User: The target is a GNAT family N-acetyltransferase from Bacteroidota.

Target sequence: MYKTFETERLILKPTDLEDAEFILALLNTPKWLQFIGDRNVQNREDALHYIKTRILYQYERLGYGNYTVIRKEDGVKIGSCGLYDREGLEGIDIGFAFFPEYEGKGYGFEAASRILKAAIEDFSLKKIKAITNLENYASQKLLEKIGLVKVDKIKMHNDELFLFELSV

Starting minibinder: MSKREREFLRLMERQAEKARELAEEYRRRGGDPAFREKALEEFAVIIELAYMLLHLFLFGKPPQ

Predicted complex (target, then binder):
């Protein structure tokens, strides 16, 4: 059983197969497609496969991964936040994505701050990275607010991205 | 044995233990249709993760 984390308003639960419909919806939001990229998750079976091969697989190897962000007041799954072993990037990066209707309410900062704390205190990571699109200003501001610093511009899959880092 | 081999074997042994535990639970709960459906799903995850872990060990990357 993997650790669940909490904040004032949120539960950060390890993503599992029961999240298939949520994953399907989240991965097809406009911002996901624009800034993260189409994972070709078109139905529930694709979402189950994505969870098994990307999420459960990392949990098995590392003990951490993607967390489903649940709002305590009504139990709604509002987004995801996590720590990822991403192909093409050495080390572990923090990432987040939320449904549009839950943006601008401080949930992103709240979730990302808690996951960053877990990265350091629970998982003993000494360096946490992040990558983000050059035009994703909201993500860049959030990364700076939680303490990461822009350190480079890198190229991945023909895209230019900003690289952010925090060393402990 | 290399560190990489030890880690692979440890992870594969975890899949085997999960399968054994699920079979034991089936002995207790196998008459429950809801449990049988859940058990099939759990076995499918065990099999897929074992395959991906083996593929990672042999070829340095997971399948596709």
């Amino acid at each position: 059983m993997y650790k669940t984390f909490e904040t004032e308003r949120l539960i950060l639960k390890p993503t599992d197969l029961e999240d298939a419909e949520f994953i399907l919806a989240l991965l097809n939001t406009p911002k996901w497609l624009q800034f993260i990229g189409d994972r070709n998750v078109q139905n529930r079976e694709d979402a189950l496969h994505y969870i098994k091969t990307r999420i459960l697989y990392q949990y098995e190897r590392l003990g951490y991964g993607n967390y489903t962000v649940i709002r305590k007041e009504d139990g709604v799954k509002i987004g995801s936040c996590g720590l990822y072993d991403r192909e093409g990037l050495e080390g572990i990066d923090i990432g987040f994505a939320f449904f549009p209707e839950y943006e601008g309410k401080g949930y992103g900062f709240e979730a990302a701050s808690r996951i960053l704390k877990a990265a350091i205190e629970d998982f003993s990571l000494k360096k946490i990275k992040a990558i983000t699109n050059l035009e994703n200003y909201a993500s860049q501001k959030l990364l700076e607010k939680i303490g990461l610093v822009k350190v480079d511009k890198i190229k991945m899959h023909n895209d230019e991205l900003f690289l952010f880092e925090l060393s402990v | 044995m290399s560190k990489r081999e030890r880690e692979f074997l440890r992870l594969m042994e975890r899949q085997a233990e999960k399968a054994r535990e699920l079979a034991e639970e089936y002995r207790r709960r196998g008459g429950d249709p809801a449990f049988r459906e859940k058990a099939l799903e759990e076995f499918a995850v065990i099999i897929e993760l074992a395959y991906m872990l083996l593929h990672l060990f042999l070829f340095g990357k997971p399948p596709q």

Expert: Every structure and binding effect described here is computed, not measured.

User: What happens when the binder takes R to K at position 14 and Q to Y at position 15?

Expert: This variant is predicted to bind more weakly. In the starting binder, both residues reach from helix 1 to the target's E60: R14 forms a salt bridge and a hydrogen bond to its backbone, and Q15 adds another hydrogen bond. The variant cannot be placed reliably, so disruption of those bonds is only a plausible cause. The starting design remains the parent sequence.

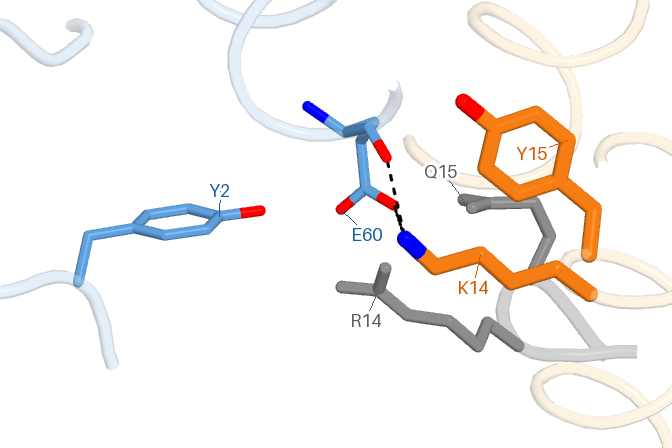
R to K at position 14 and Q to Y at position 15 near target Y2 and E60, with old side chains gray, new ones orange and target residues blue. The close-ups each come from a single predicted structure, whose polar contacts are dashed; the description keeps to bonds found in a majority of the models.

User: What about E to I at position 41 with L to R at position 53?

Expert: The pair is expected to hurt and is dropped. On binder helix 2, E41 rests against the target's L17, and L53 against its Y57 and R61. No dependable binding arrangement emerges afterward. An arginine might be repelled by target R61, but neither change is tested alone.

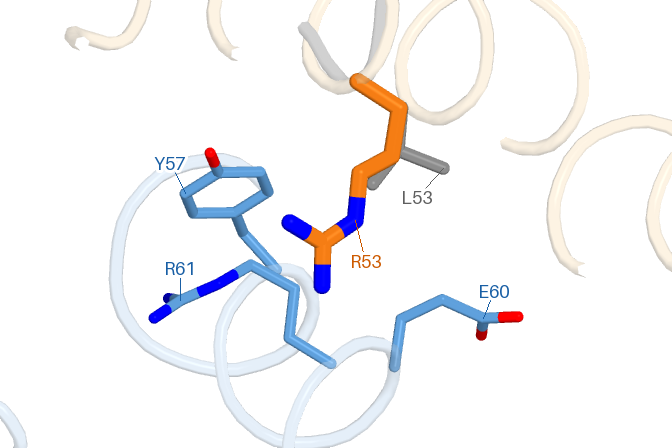
L to R at position 53, overlaid on the parent's pose beside target Y57, E60 and R61.

User: And L to F at position 53 alone?

Expert: Predicted binding is much stronger. Phenylalanine keeps leucine's contacts with target Y57 and R61 and extends to E60, while the binder's L11 now also meets R61. A broad, uncharged ring probably covers the tyrosine and the carbon stretches of these charged side chains more fully. This becomes the parent sequence.

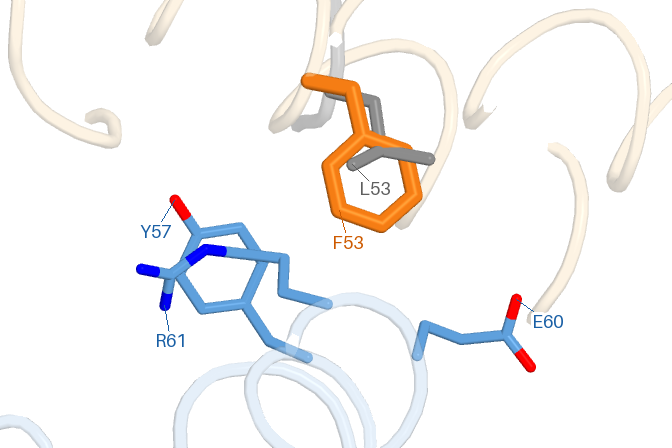
L to F at position 53, with target Y57, E60 and R61.

User: How does E to K at position 48 fare with L to T at position 49?

Expert: By the model, this variant is far less likely to bind, so it is discarded. In helix 2 of the parent sequence, E48 forms a salt bridge with target K52, hydrogen-bonds to H49 and lies against T53, while binder L49 leans on target Y57. The variant has no trustworthy placement. Lysine may repel K52, and the smaller, polar threonine may cover Y57 poorly.

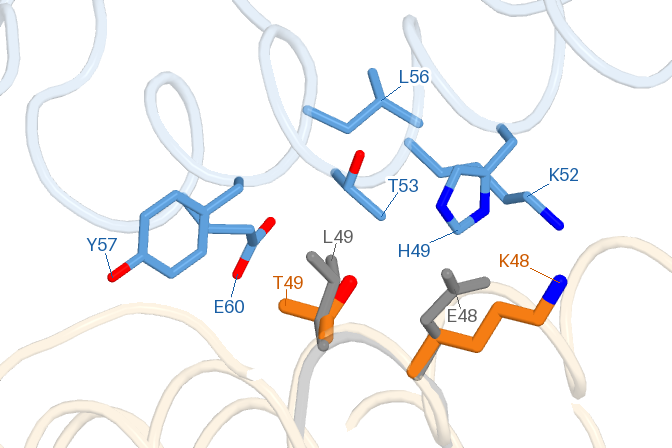
E to K at position 48 and L to T at position 49, overlaid on the parent's pose near target H49, K52, T53 and Y57.

User: What does K to E at position 18 do?

Expert: It is expected to hurt greatly. The binder's K18, on helix 1, forms a salt bridge with target E60, whereas glutamate loses that bridge and only grazes target M1. Since this change stands alone, it is good evidence that the predictions favor a positive charge facing E60 here. K18 stays.

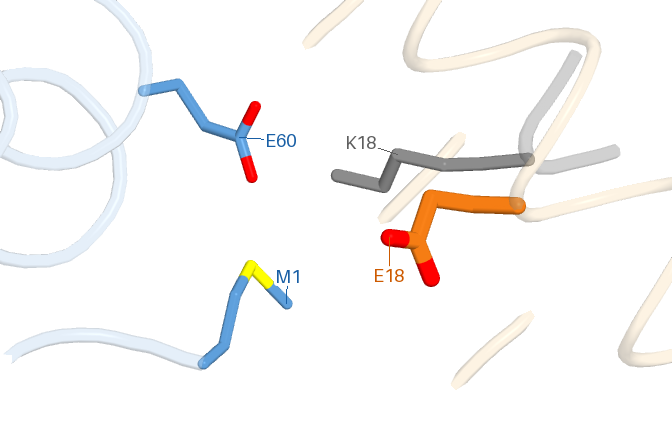
K to E at position 18, with target M1 and E60.

User: Suppose the binder gets E to M at position 7 and L to I at position 49?

Expert: Predicted binding is far weaker, and neither change is kept. Binder E7 only brushes target R61, while binder L49 sits against target Y57. The new contacts are too uncertain to read. Isoleucine branches closer to the backbone than leucine and may fit less well, although both replacements of L49 so far come with a second change.

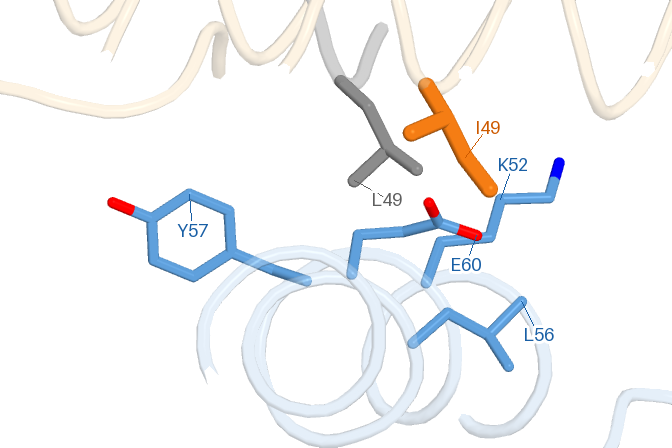
L to I at position 49, with target K52, L56, Y57 and E60.

User: What comes of V to A at position 45 and L to A at position 56?

Expert: The variant is predicted to bind more tightly and becomes the parent sequence. On helix 2, A45 lies against target K52 as valine did, and A56 retains a faint contact with target Y57 but loses one with R61. Elsewhere, binder L11 gains contact with target E60, binder L49 meets target L56, and binder E41 forms a salt bridge with target R44. Smaller side chains may let the helices settle into a better position.

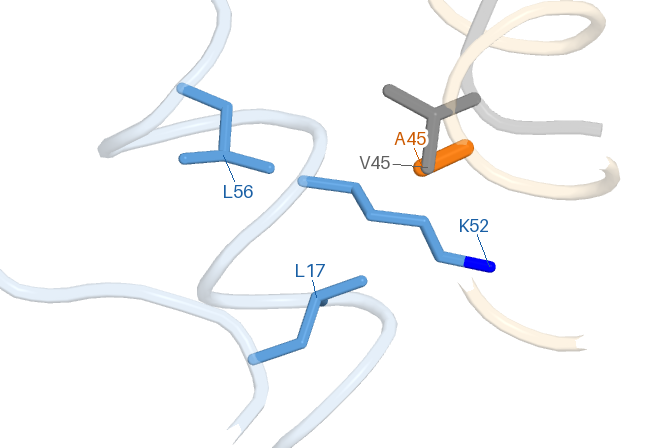
V to A at position 45, with target L17, K52 and L56.

User: How about R to H at position 14 with E to D at position 41?

Expert: Together they are expected to help, and both carry forward. In the current parent sequence, R14 hardly reaches target E60, but histidine hydrogen-bonds to it and rests against target M1. The shorter aspartate preserves the salt bridge to target R44. The new contacts point toward histidine, though the pairing leaves the credit unresolved.

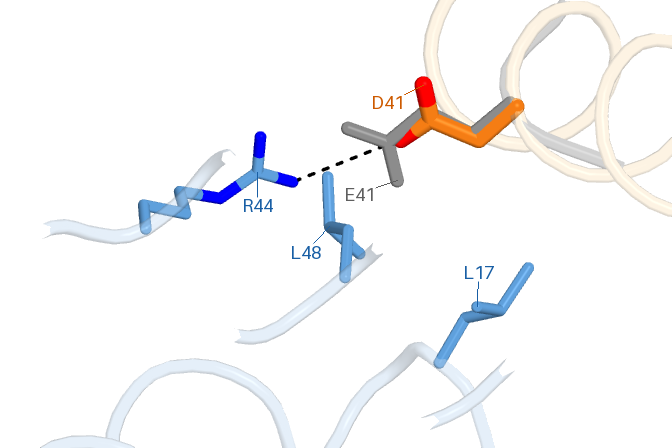
E to D at position 41, with target L17, R44 and L48.

User: And D to L at position 41 with E to Y at position 48?

Expert: Predicted binding is about the same. The binder gives up its salt bridges to target R44 and K52. Instead, leucine meets target L48, and tyrosine lies along target H49 and T53. Added packing may offset the lost charge pairs, suggesting that this region accepts either chemistry. The parent sequence stays as it is.

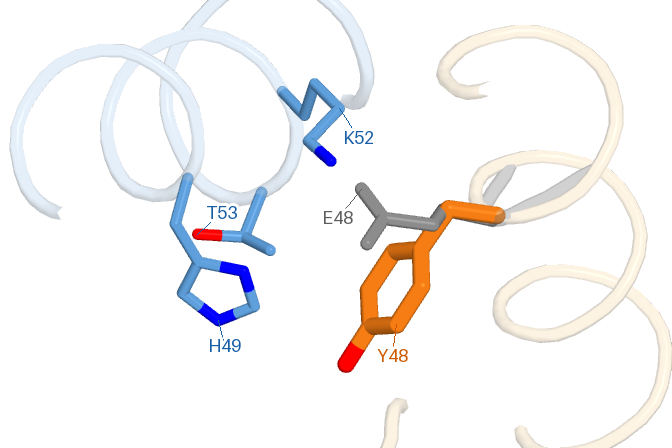
E to Y at position 48, with target H49, K52 and T53.

User: What is the effect of M to D at position 52?

Expert: The model makes this variant much less likely to bind. The binder's M52, on helix 2, lies across target T53 and Y57, and with aspartate no convincing complex forms. A short, charged side chain probably cannot replace that nonpolar cover, and is costly to withdraw from water. M52 is retained.

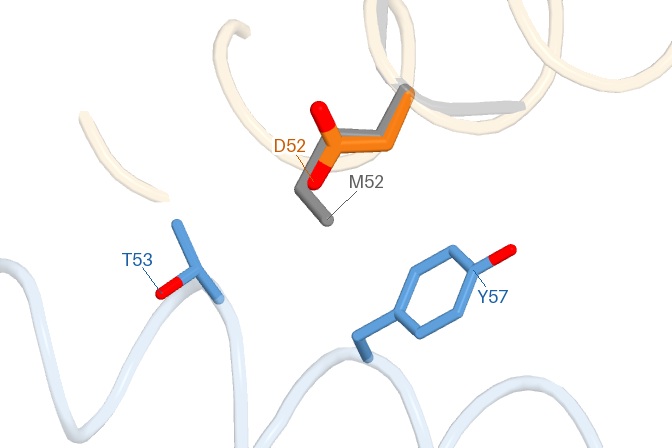
M to D at position 52, overlaid on the parent's pose beside target T53 and Y57.

User: What about K to Y at position 38 and F to A at position 53?

Expert: This variant is predicted to bind far more weakly and is set aside. Binder K38, on helix 2, forms a salt bridge with E18 in a target loop, while tyrosine finds no lasting partner. Alanine only skims target Y57, where phenylalanine covered Y57, E60 and R61. Losing the ring probably matters, given its earlier benefit, but the lost bridge may contribute.

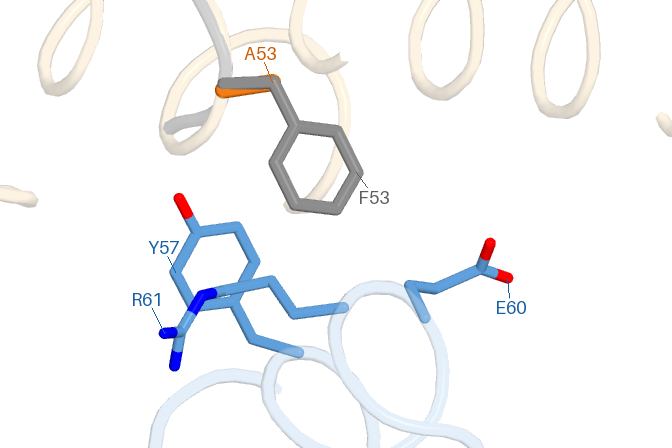
F to A at position 53, with target Y57, E60 and R61.

User: How do E to R at position 7 and K to M at position 38 fare?

Expert: They are expected to hurt, so neither is adopted. Binder E7 has little contact with target R61. Arginine hydrogen-bonds to that residue's backbone but brings like charges together. Methionine cannot keep the salt bridge to target E18, and binder R10 loses its hydrogen bond to the backbone of target E60. These costs seem to outweigh the new bond.

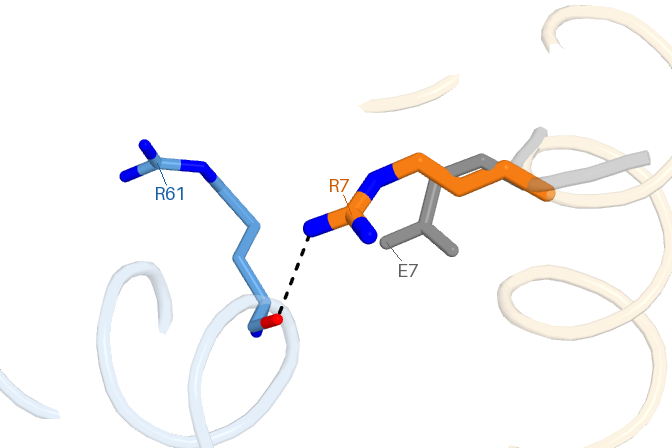
E to R at position 7, with target R61.

User: What happens with A to S at position 44 and E to I at position 48?

Expert: Predicted binding is stronger, making this the parent sequence. On helix 2, serine hydrogen-bonds to target K52, which alanine scarcely reached. Isoleucine gives up the salt bridge to K52 and makes only light contact with target H49, K52 and T53. The hydroxyl may supply the lysine with a replacement partner, but the contacts do not fully explain the gain.

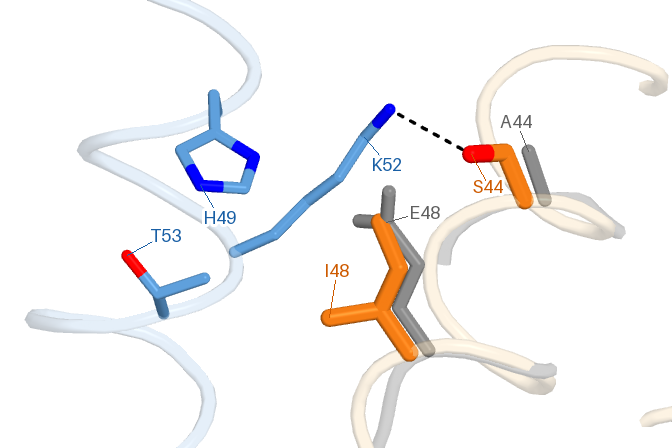
A to S at position 44 and E to I at position 48, with target H49, K52 and T53.

User: And D to E at position 41 with I to V at position 48?

Expert: Predicted binding is essentially unchanged. The longer glutamate trades the salt bridge with target R44 for one with K52 and touches target L48. Valine sits against K52, which isoleucine only brushed. One charge pair apparently substitutes for another, and the parent sequence is kept.

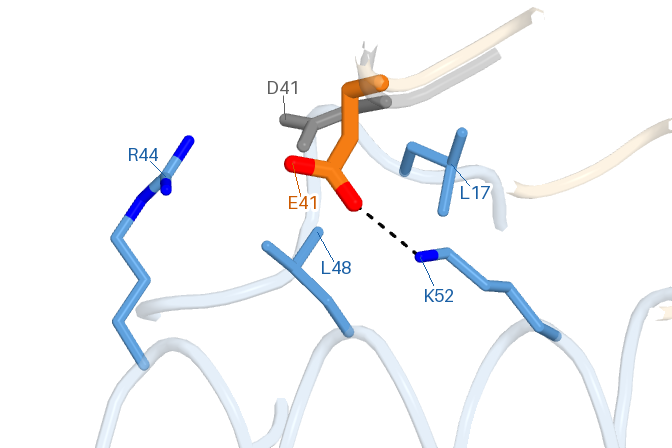
D to E at position 41, with target L17, R44, L48 and K52.

User: What does M to Y at position 52 do?

Expert: It is expected to make little difference. Tyrosine covers target T53 and Y57 just as methionine does. Taken with the aspartate variant, this suggests that the position needs a sizable packing surface, whether flexible or aromatic. The parent sequence keeps M52.

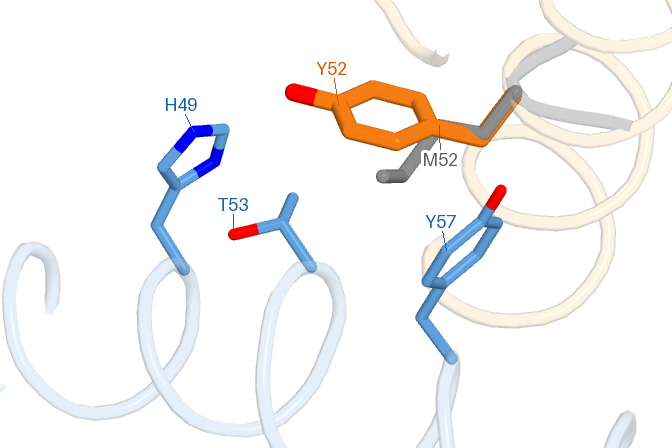
M to Y at position 52, with target H49, T53 and Y57.

User: How about E to S at position 37 with P to A at position 62?

Expert: By the model, the variant is about as likely to bind as the parent sequence, and it is not carried forward. Serine on helix 2 loses a marginal contact with target R44. In the binder's loop, alanine rests against target Y57 as proline does, so the proline ring appears dispensable.

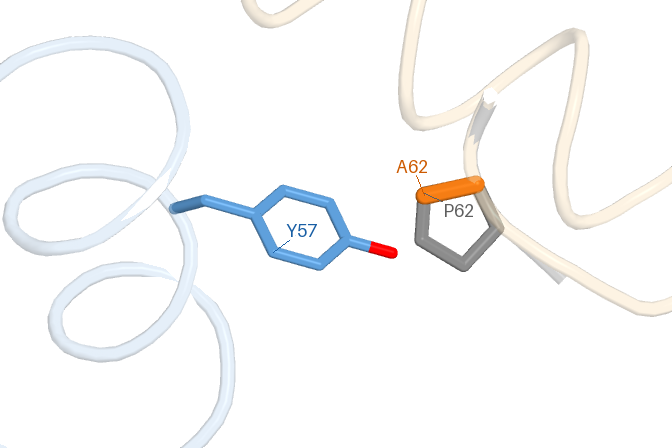
P to A at position 62, with target Y57.

User: Which design is best overall, and what does this target want from a binder?

Expert: The best design is predicted to bind much more tightly than the start, with a confidently modelled interface. It carries H14, D41, S44, A45, I48, F53 and A56.

Its sequence is: MSKREREFLRLMEHQAEKARELAEEYRRRGGDPAFREKALDEFSAIIILAYMFLHAFLFGKPPQ

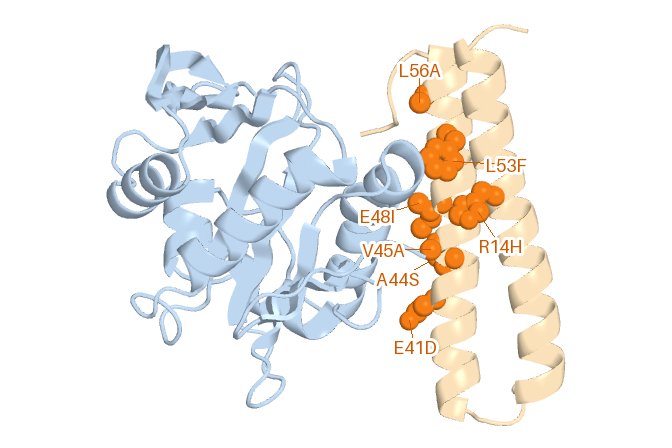
The whole final complex, with the target pale blue, the binder pale orange and side chains that differ from the start as orange spheres.

The predictions favor nonpolar cover around target Y57, supplied by the binder's leucine at 49, methionine or tyrosine at 52, and phenylalanine at 53. Beside that patch, they favor a positive charge at binder position 18 facing target E60, supported by hydrogen bonds from binder R10, H14 and Q15 and packing from L11.

Along helix 2, the favored design pairs K38 with target E18, D41 with target R44, and S44 with target K52, and has small side chains at 45 and 56. That evidence comes from paired changes, and binder positions 41 and 48 accept several chemistries.

The predictions most clearly disfavor an acidic residue at binder position 18 or 52. Less directly, they argue against alanine or arginine at 53, replacing L49 or K38, and placing a positive charge beside target K52 or R61.